Side-chain swaps in a minibinder against a DUF2493 protein

The starting design was an 84-residue minibinder modelled against the DUF2493 domain-containing protein of Gordtnkvirus gordtnk2. It laid its fourth strand along a target strand and rested its second helix on the adjoining surface. All structures and outcomes here were computed predictions, and none was measured in a laboratory.

Target sequence, possibly a single domain: MALKHKILVTGSRYWDDYQMVQDLICDVLSDFEWYSKECELIHGGAPGADEMAARFCSGYFDMTVTEFPADWGKHGKSAGPKRNQQMVDYGADICLAFIMPNSKGTMDCLKRAAVAGIQVIAVGKNHDGPCGIGDCKCLSKKTSQKSQ

Starting binder: MTLEELRKEILKDLKELVRERKDGGKGEFKFGDVTIFFMIEKNNVFIVYERNGHIIYVKIPIRKQDFDFLEEFLEFFFEIMAEI

This is the structural model for those sequences.
Amino acid sequence: MALKHKILVTGSRYWDDYQMVQDLICDVLSDFEWYSKECELIHGGAPGADEMAARFCSGYFDMTVTEFPADWGKHGKSAGPKRNQQMVDYGADICLAFIMPNSKGTMDCLKRAAVAGIQVIAVGKNHDGPCGIGDCKCLSKKTSQKSQ
Amino acid sequence: MTLEELRKEILKDLKELVRERKDGGKGEFKFGDVTIFFMIEKNNVFIVYERNGHIIYVKIPIRKQDFDFLEEFLEFFFEIMAEI
Repeated sequence: MALKHKILVTGSRYWDDYQMVQDLICDVLSDFEWYSKECELIHGGAPGADEMAARFCSGYFDMTVTEFPADWGKHGKSAGPKRNQQMVDYGADICLAFIMPNSKGTMDCLKRAAVAGIQVIAVGKNHDGPCGIGDCKCLSKKTSQKSQ
Repeated sequence: MTLEELRKEILKDLKELVRERKDGGKGEFKFGDVTIFFMIEKNNVFIVYERNGHIIYVKIPIRKQDFDFLEEFLEFFFEIMAEI
């Protein structure tokens, strides 16, 4: 079956709400009236949102899933941005972003997609728990975290 | 008005709306062929950037200490405006 629609997913490696990922993907398919077997999911292979989207799309929908891994060994710190540009150059009809505070890798991918004219739907959530209590990372935004 | 001045003005207005927590509060800013619309609904900010049919839709939760999230998206919008 010919692939007609490309869905680019990017998001936080700390994303932990599987239901939000499922719901957004289903809403896109329903709102655009896209048939899942004519769709291709494109993602960067990161933990969190990427992994959740890939598992859902391949498992539930039997959708074609295409991974663009970053080569950290070859490119070091520039591997994430290079991989993000590769995904955007591959092309997408829509970009779905799952964003948590201080997720620079996700925002990098969004910017590249937006500059390329790709439609974007971004949904955000805070870390688990109230800000400033327990393992919440909202107060650690000055501490760099690798994302994607 | 410069892009940086527009950014500060939008951020000031958004912060004021979030502090007042007015459900249904909204605003609209136009800069050339770009429109940025925002609305407060329940505990979320909805932001829509539109330029010649290109749409970027954002939904993020609100907390008093979440202005960094709003600032992050405003910076993102202004970066793409500068690229175009």

Binder Ile55, Tyr57 and Lys59 formed backbone hydrogen bonds along target Val120, Ala122 and Gly124. From the binder's helix, Phe69, Phe73 and Phe76 covered a largely nonpolar target patch including Ile99, Pro101, Met107 and Leu110, while binder Glu79 formed a salt bridge with target Lys111. Each candidate was made from the best binder so far, called the parent, and compared with it. Residues numbered above 84 always belong to the target.

1. Lysine 59 was swapped to histidine and isoleucine 60 to leucine. Lys59 had paired with the backbone of target Ala122 and Gly124, and Ile60 had grazed Gly124. Predicted affinity decreased sharply. The binder shifted, and although Leu60 settled against Gly124, His59 bonded only to Ala122. Poorer strand pairing may have contributed.

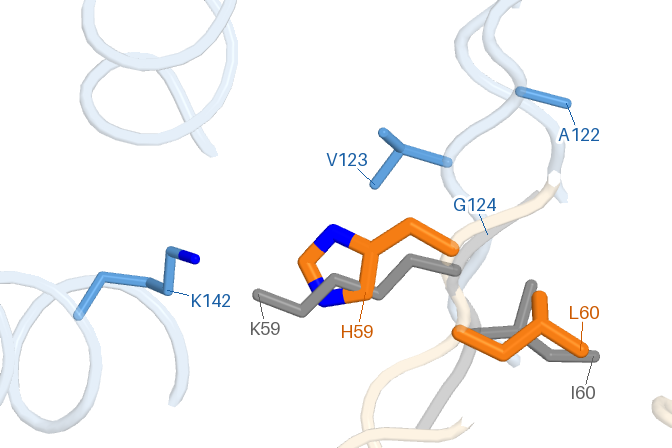
Lysine 59 to histidine and isoleucine 60 to leucine near target Ala122, Val123 and Gly124, with old side chains gray, new ones orange and target residues blue. Each close-up shows one of several predicted models, with close polar atoms joined by dashes; a bond that most other predictions lack is treated as absent in the text.

2. This candidate changed tyrosine 57 to lysine, lysine 59 to histidine and glutamine 65 to lysine. The first two had paired with the target strand, whereas Gln65 had no lasting contact. It underperformed in silico by a wide margin. Both strand positions kept their bonds, but the binder moved and its His54 left target Ala114 and Ile118. No single swap could be blamed.

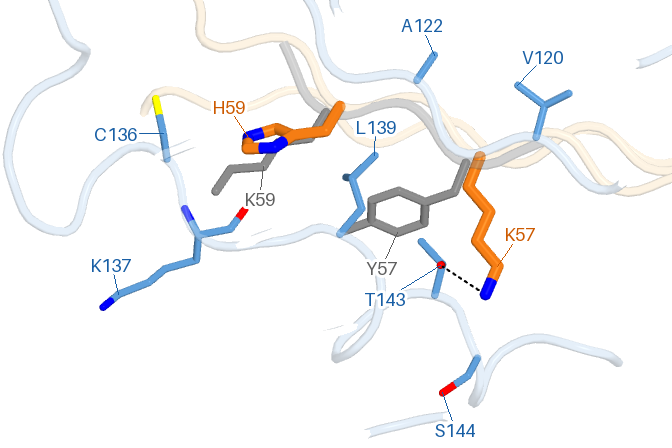
Tyrosine 57 to lysine and lysine 59 to histidine near target Val120 and Ala122, with the parent overlaid on the new pose.

3. Arginine 63, which had touched target Asn126, went to phenylalanine, and glutamate 72, beside target Met107, to methionine. A large decrease in predicted affinity followed. Phe63 found no stable partner, and Met72 lay against target Ile99. Nonpolar side chains may have been a poor match for these positions at the rim.

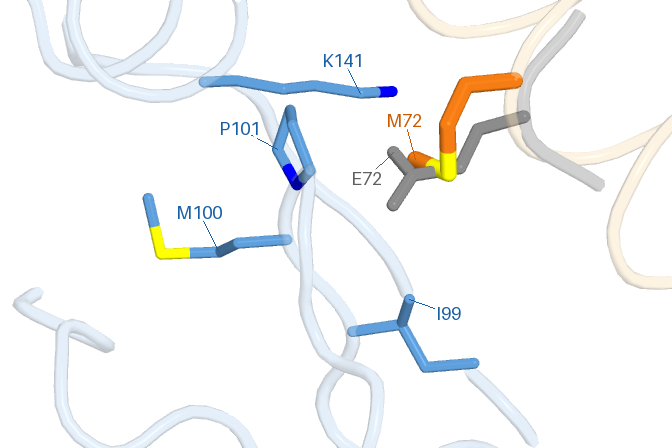
Glutamate 72 to methionine near target Ile99, Met100 and Pro101, with the parent overlaid on the new pose.

4. Glycine 25 was changed to isoleucine, tyrosine 57 to lysine and lysine 59 to histidine. Gly25 had made no steady contact, while the others had bonded to the target strand. The candidate greatly underperformed in silico and could not be placed reliably on the target. A branched side chain in place of glycine might have strained the binder's own fold.

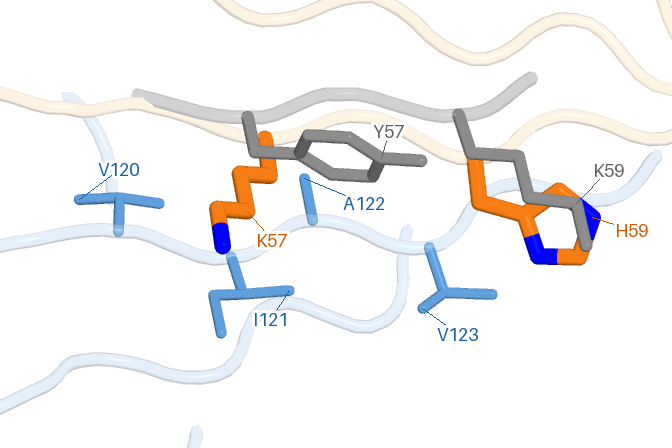
Lysine 59 to histidine and tyrosine 57 to lysine, with target Val120 through Val123.

5. Isoleucine 55 went to lysine and isoleucine 80 to threonine. Ile55 had bonded through its backbone to target Gln119 and Val120, and Ile80 had rested on target Ala114. Predicted affinity fell steeply. In a shifted pose, Lys55 only brushed those partners and Thr80 met target Lys111. Losing isoleucine, which favors strands, may have loosened this end of the pairing.

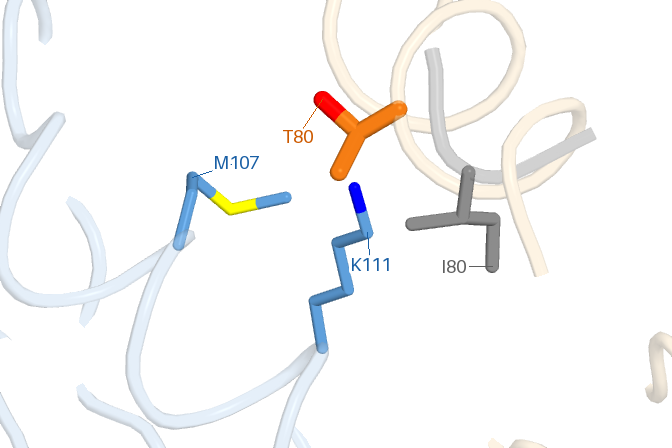
Isoleucine 80 to threonine near target Met107 and Lys111, with the parent overlaid on the new pose.

6. The swaps were histidine 54 to asparagine and glutamate 72 to asparagine. His54 had touched target Ala114, Gly117 and Gln119 and bonded to the Ile118 backbone, and Glu72 had touched Met107. This design fell far below the parent in silico. The binder moved, leaving Asn54 in faint contact with Ala114 and Gly117, and Asn72 with Lys141. The smaller side chains probably filled these sites less well.

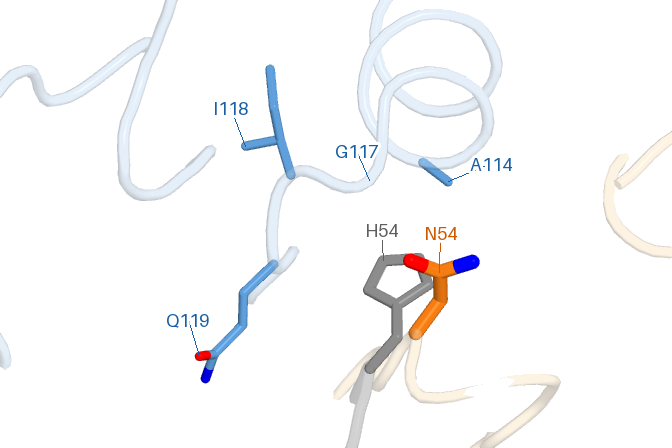
Histidine 54 to asparagine near target Ala114, Gly117, Ile118 and Gln119.

7. Isoleucine 56, which had lain on target Val120, was swapped to methionine, and phenylalanine 76, which had spanned target Met107, Leu110, Lys111 and Ala114, to leucine. Predicted affinity decreased greatly. Met56 additionally reached Leu110, Leu76 lost Ala114, and binder His54 lost its hydrogen bond. Flexible methionine may have supported the strand less well than isoleucine, though the swaps were not separated.

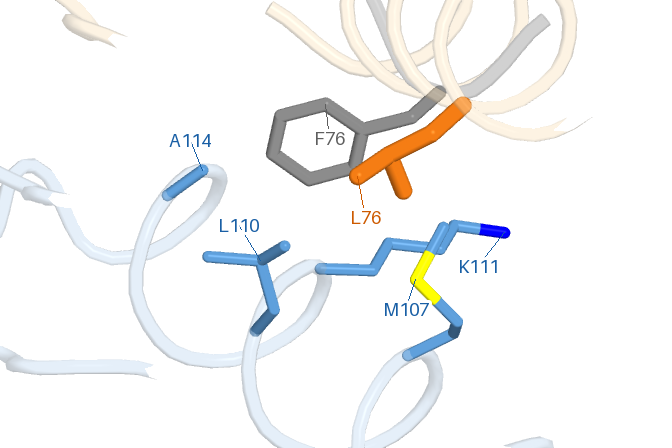
Phenylalanine 76 to leucine near target Met107, Leu110, Lys111 and Ala114.

8. Isoleucine 56 went to glycine and aspartate 66 to serine. Ile56 had pressed against target Val120, and Asp66 had just reached target Asn126. The candidate underperformed severely in silico, with no dependable binding pose. Glycine removes a nonpolar side chain and frees the backbone, so it plausibly destabilized the pairing strand.

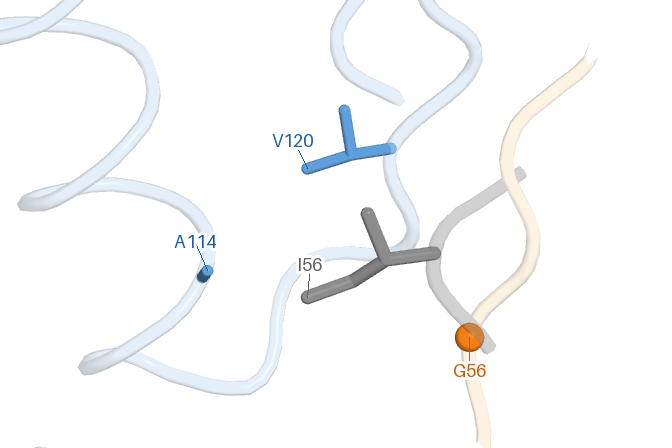
Isoleucine 56 to glycine, with target Ala114 and Val120.

9. This candidate combined tyrosine 57 to lysine, proline 61 to tyrosine and isoleucine 62 to valine. Tyr57 had paired with target Val120 and Ala122, Pro61 had touched Gly124 and Lys125, and Ile62 had no regular partner. Predicted affinity decreased. Lys57 kept the pairing, while Tyr61 bonded to the Gly124 backbone and reached target Met20, Val123, Cys131 and Gly132. The pose shifted, suggesting that accommodating the ring cost more than its contacts returned.

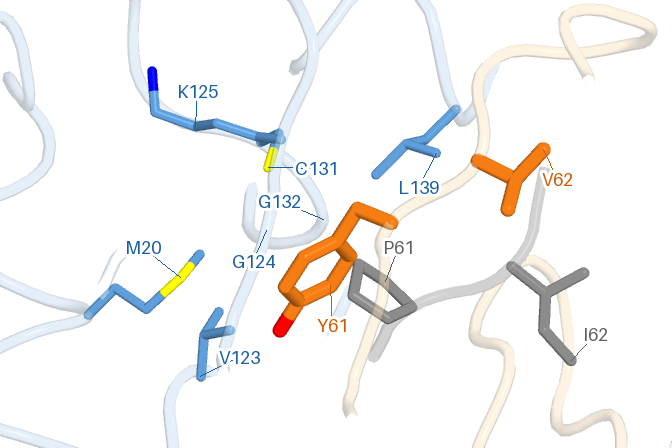
Proline 61 to tyrosine and isoleucine 62 to valine near target Met20, Val123, Gly124 and Cys131.

10. Histidine 54 was changed to serine and phenylalanine 69 to methionine. His54 had sat against the target loop around Gly117, and Phe69 had covered Ile99, Met100, Pro101 and Gly124. The result underperformed the parent in silico. Ser54 held no contact, and Met69 touched Pro101, Lys125 and Asn126 but no longer Ile99 or Met100. Either ring may have supplied packing that its replacement could not.

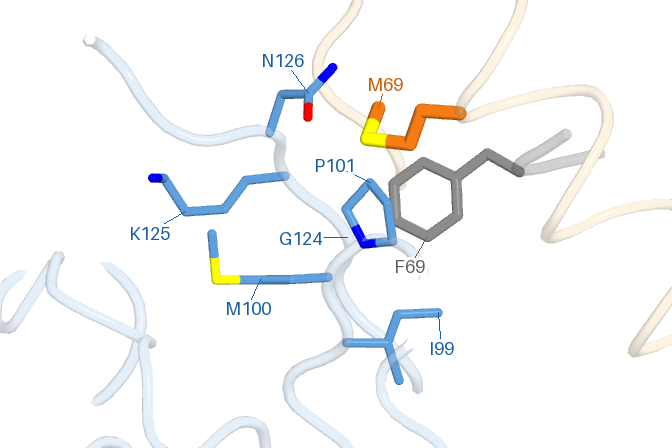
Phenylalanine 69 to methionine near target Ile99 through Pro101 and Gly124 through Asn126.

11. Phenylalanine 69 went to leucine, phenylalanine 76 to histidine and glutamate 79 to phenylalanine. The original rings had covered the target's nonpolar patch, and Glu79 had paired with target Lys111. The decrease in predicted affinity was large. In an altered pose, Leu69 lost Ile99, His76 kept only Met107, and Phe79 had no stable contact. Reduced packing and the missing salt bridge may have acted together.

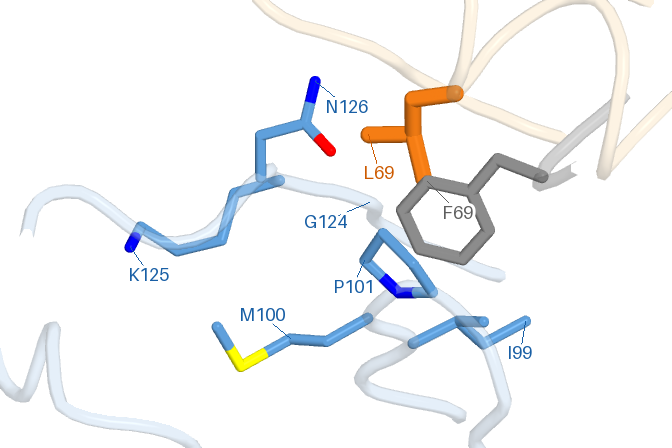
Phenylalanine 69 to leucine near target Ile99, Met100, Pro101 and Gly124.

12. Histidine 54, which had bonded to the backbone of target Ile118, was swapped to phenylalanine, and lysine 59, paired with Ala122 and Gly124, to tyrosine. In silico, the candidate underperformed heavily. Phe54 stayed against the target loop without that bond, and Tyr59 kept its pairing while adding Val123 and Ile133. The bulkier rings may have caused the accompanying shift, which drew binder Pro61 off Gly124.

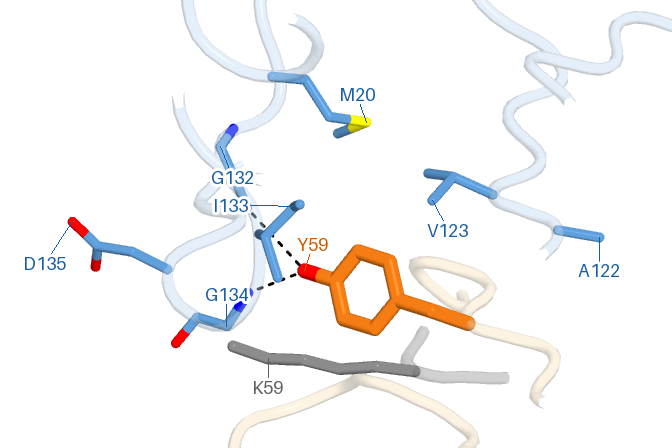
Lysine 59 to tyrosine near target Met20, Ala122, Val123 and Ile133.

13. The swaps were tyrosine 57 to lysine, isoleucine 60 to leucine and glutamine 65 to lysine. Tyr57 had paired with target Val120 and Ala122, Ile60 had grazed Gly124, and Gln65 had no lasting contact. Predicted affinity increased, and this candidate replaced the starting design as the parent. Lys57 and Leu60 kept the old contacts, Lys65 gained a backbone hydrogen bond to target Asn126, and binder Val58 and Phe69 reached Ala122 and Asn126, respectively. A closer hold around Asn126 may explain the gain. Binder Gly53 and His54 lost hydrogen bonds here too, so those losses alone were unlikely to explain the earlier decreases.

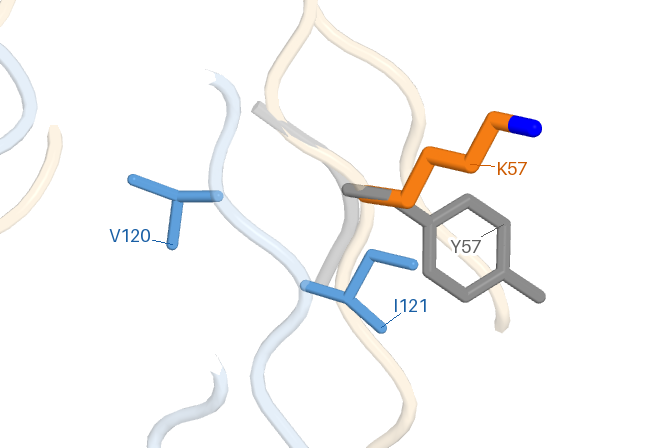
Tyrosine 57 to lysine near target Val120 and Ile121.

14. Lysine 59 went to proline and glutamate 72 to lysine. In the new parent, Lys59 had paired with target Ala122 and Gly124, while Glu72 had touched Pro101 and bonded to the Asn102 backbone. Predicted affinity dropped sharply, and no credible pose emerged. Proline lacks the amide hydrogen used in strand pairing, making it a likely cause, although the charge reversal at 72 could also have contributed.

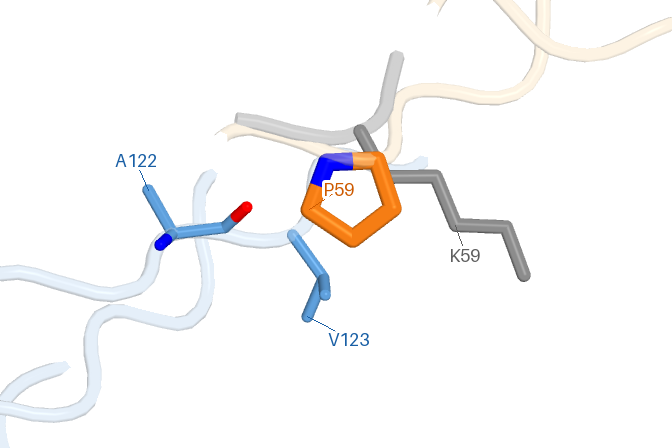
Lysine 59 to proline near target Ala122 and Val123, with the candidate overlaid on the parent's pose.

15. Isoleucine 55, bonded to the backbone of target Val120, was changed to valine, and proline 61, resting on Gly124, to tyrosine. This pair underperformed in silico. Tyr61 reached target Met20 and Val123 and paired with Ala122 and Gly124, but Val55 disengaged and binder Lys65 lost Asn126. As in candidate 9, tyrosine here appeared to draw the binder into a less favorable position.

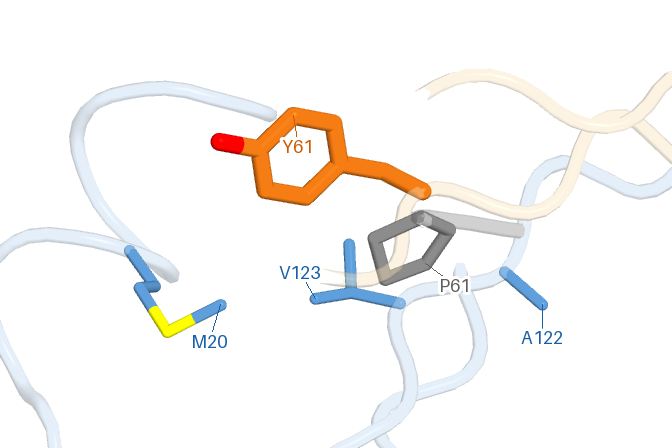
Proline 61 to tyrosine near target Met20, Ala122 and Val123, with the parent overlaid on the new pose.

16. This candidate changed histidine 54 to asparagine, isoleucine 55 to aspartate and aspartate 66 to serine. His54 had touched target Gly117, Ile55 had paired with Val120, and Asp66 had hydrogen-bonded to Asn126. Predicted affinity was far lower than the parent's. Asn54 and Asp55 preserved their contacts, but binder positions 65, 66 and 69 all lost Asn126. This again suggested that the hold on that target loop mattered.

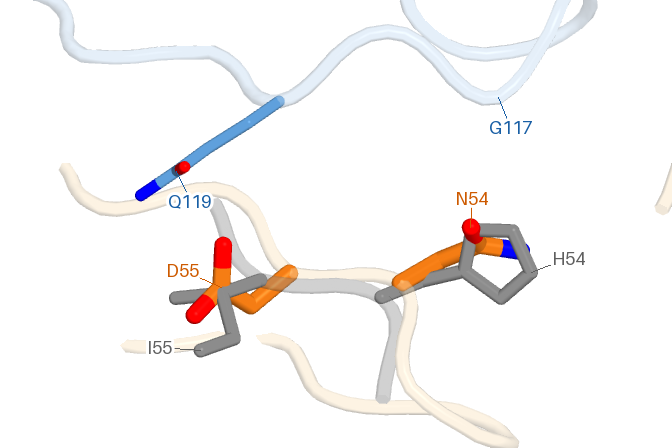
Histidine 54 to asparagine and isoleucine 55 to aspartate near target Gly117 and Gln119.

17. In the binder's first helix, isoleucine 10 went to leucine and glutamate 20 to lysine. Neither had consistently touched the target. The candidate outperformed the parent in silico, and both swaps were carried forward. The new residues also stayed off the interface, while binder Ile55 gained target Gln119 and binder Val58 lost Ala122. These small changes did not explain the improvement.

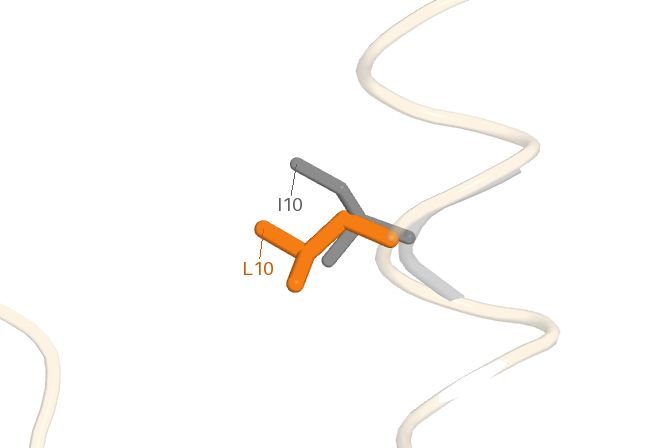
Isoleucine 10 to leucine, with no target residue near enough to draw.

18. Glutamate 41, which had no regular target partner, was swapped to arginine, and phenylalanine 76, then lying on target Met107 and Lys111, to glutamine. An increase in predicted affinity made this the parent. Arg41 made no steady contact, Gln76 kept Met107, and binder Ile84 moved from target Val115 to Ala114. Glutamine suits helices and may have fitted a partly exposed site, but the contacts did not reveal which swap helped.

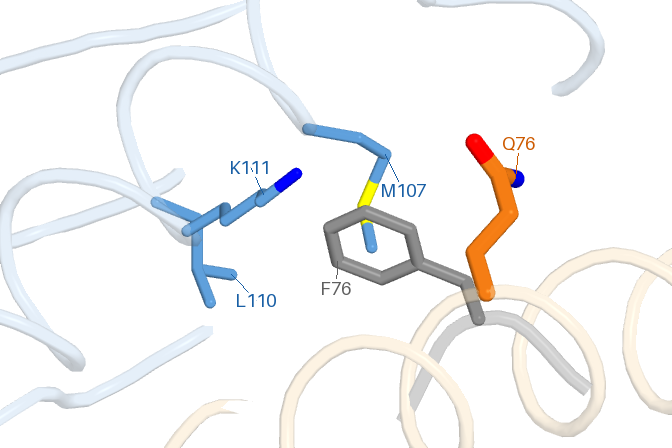
Phenylalanine 76 to glutamine near target Met107, Leu110 and Lys111.

19. Isoleucine 55 went to valine and lysine 59 to histidine. Ile55 had paired with target Val120, and Lys59 with Ala122 and Gly124. The candidate underperformed in silico and was not kept. The pairing survived and His59 added target Val123, but binder His54 lost Ala114 and its bond to Ile118. The cause remained unclear, although every candidate containing His59 had fared worse than its parent.

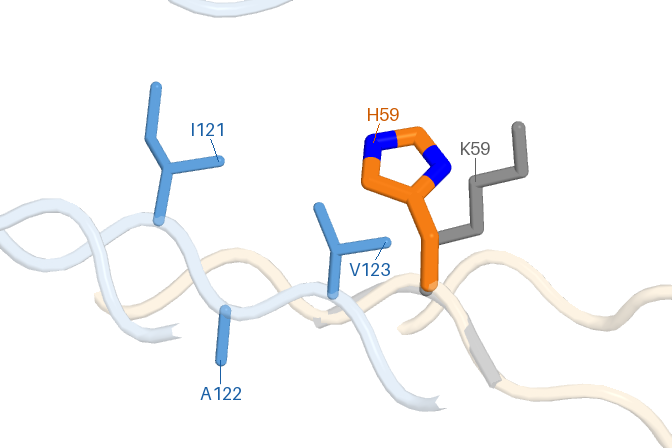
Lysine 59 to histidine near target Ile121, Ala122 and Val123.

Candidate 18 was the best design overall and far outperformed the starting design in silico. It carried Lys57, Leu60 and Lys65 from candidate 13, Leu10 and Lys20 from candidate 17, and its own Arg41 and Gln76.

Final binder: MTLEELRKELLKDLKELVRKRKDGGKGEFKFGDVTIFFMIRKNNVFIVYERNGHIIKVKLPIRKKDFDFLEEFLEQFFEIMAEI

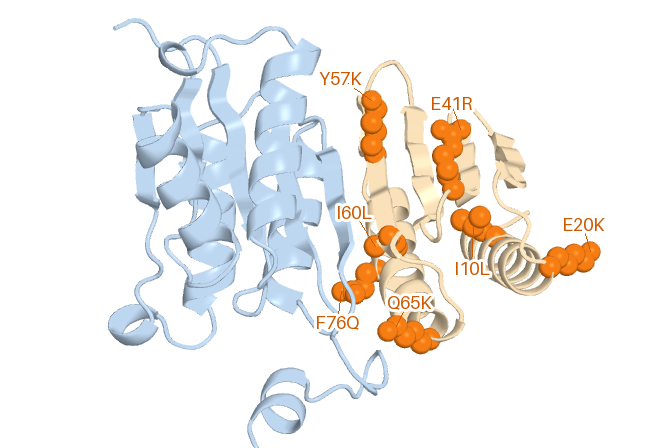
The final complex, with the target pale blue, the binder pale orange and side chains that differ from the start as orange spheres.

The predictions favored a binder whose positions 55, 57 and 59 paired backbone to backbone with target Val120, Ala122 and Gly124. The preferred strand had branched, nonpolar isoleucines at 55 and 56 and lysines at 57 and 59, flanked by His54 against target Gly117 and Ile118 and a compact Pro61 against Gly124 and Lys125. On the binder's helix, they favored aromatic Phe69 and Phe73 over the nonpolar target surface around Ile99, Pro101 and Met107. Polar contacts bordered this patch, from binder Lys65 and Asp66 to target Asn126, from Glu72 to the Asn102 backbone, and from Glu83 to Lys111. Position 76 did not need a ring, since glutamine served there.

The predictions disfavored candidates with glycine at 56, proline, histidine or tyrosine at 59, tyrosine at 61, or replacements for His54, Ile55, Asp66, Phe69 or Glu72. Because swaps always came in groups, each of these preferences was an inference. Added contacts did not ensure higher predicted affinity, and every candidate that shifted the binder's pose underperformed in silico.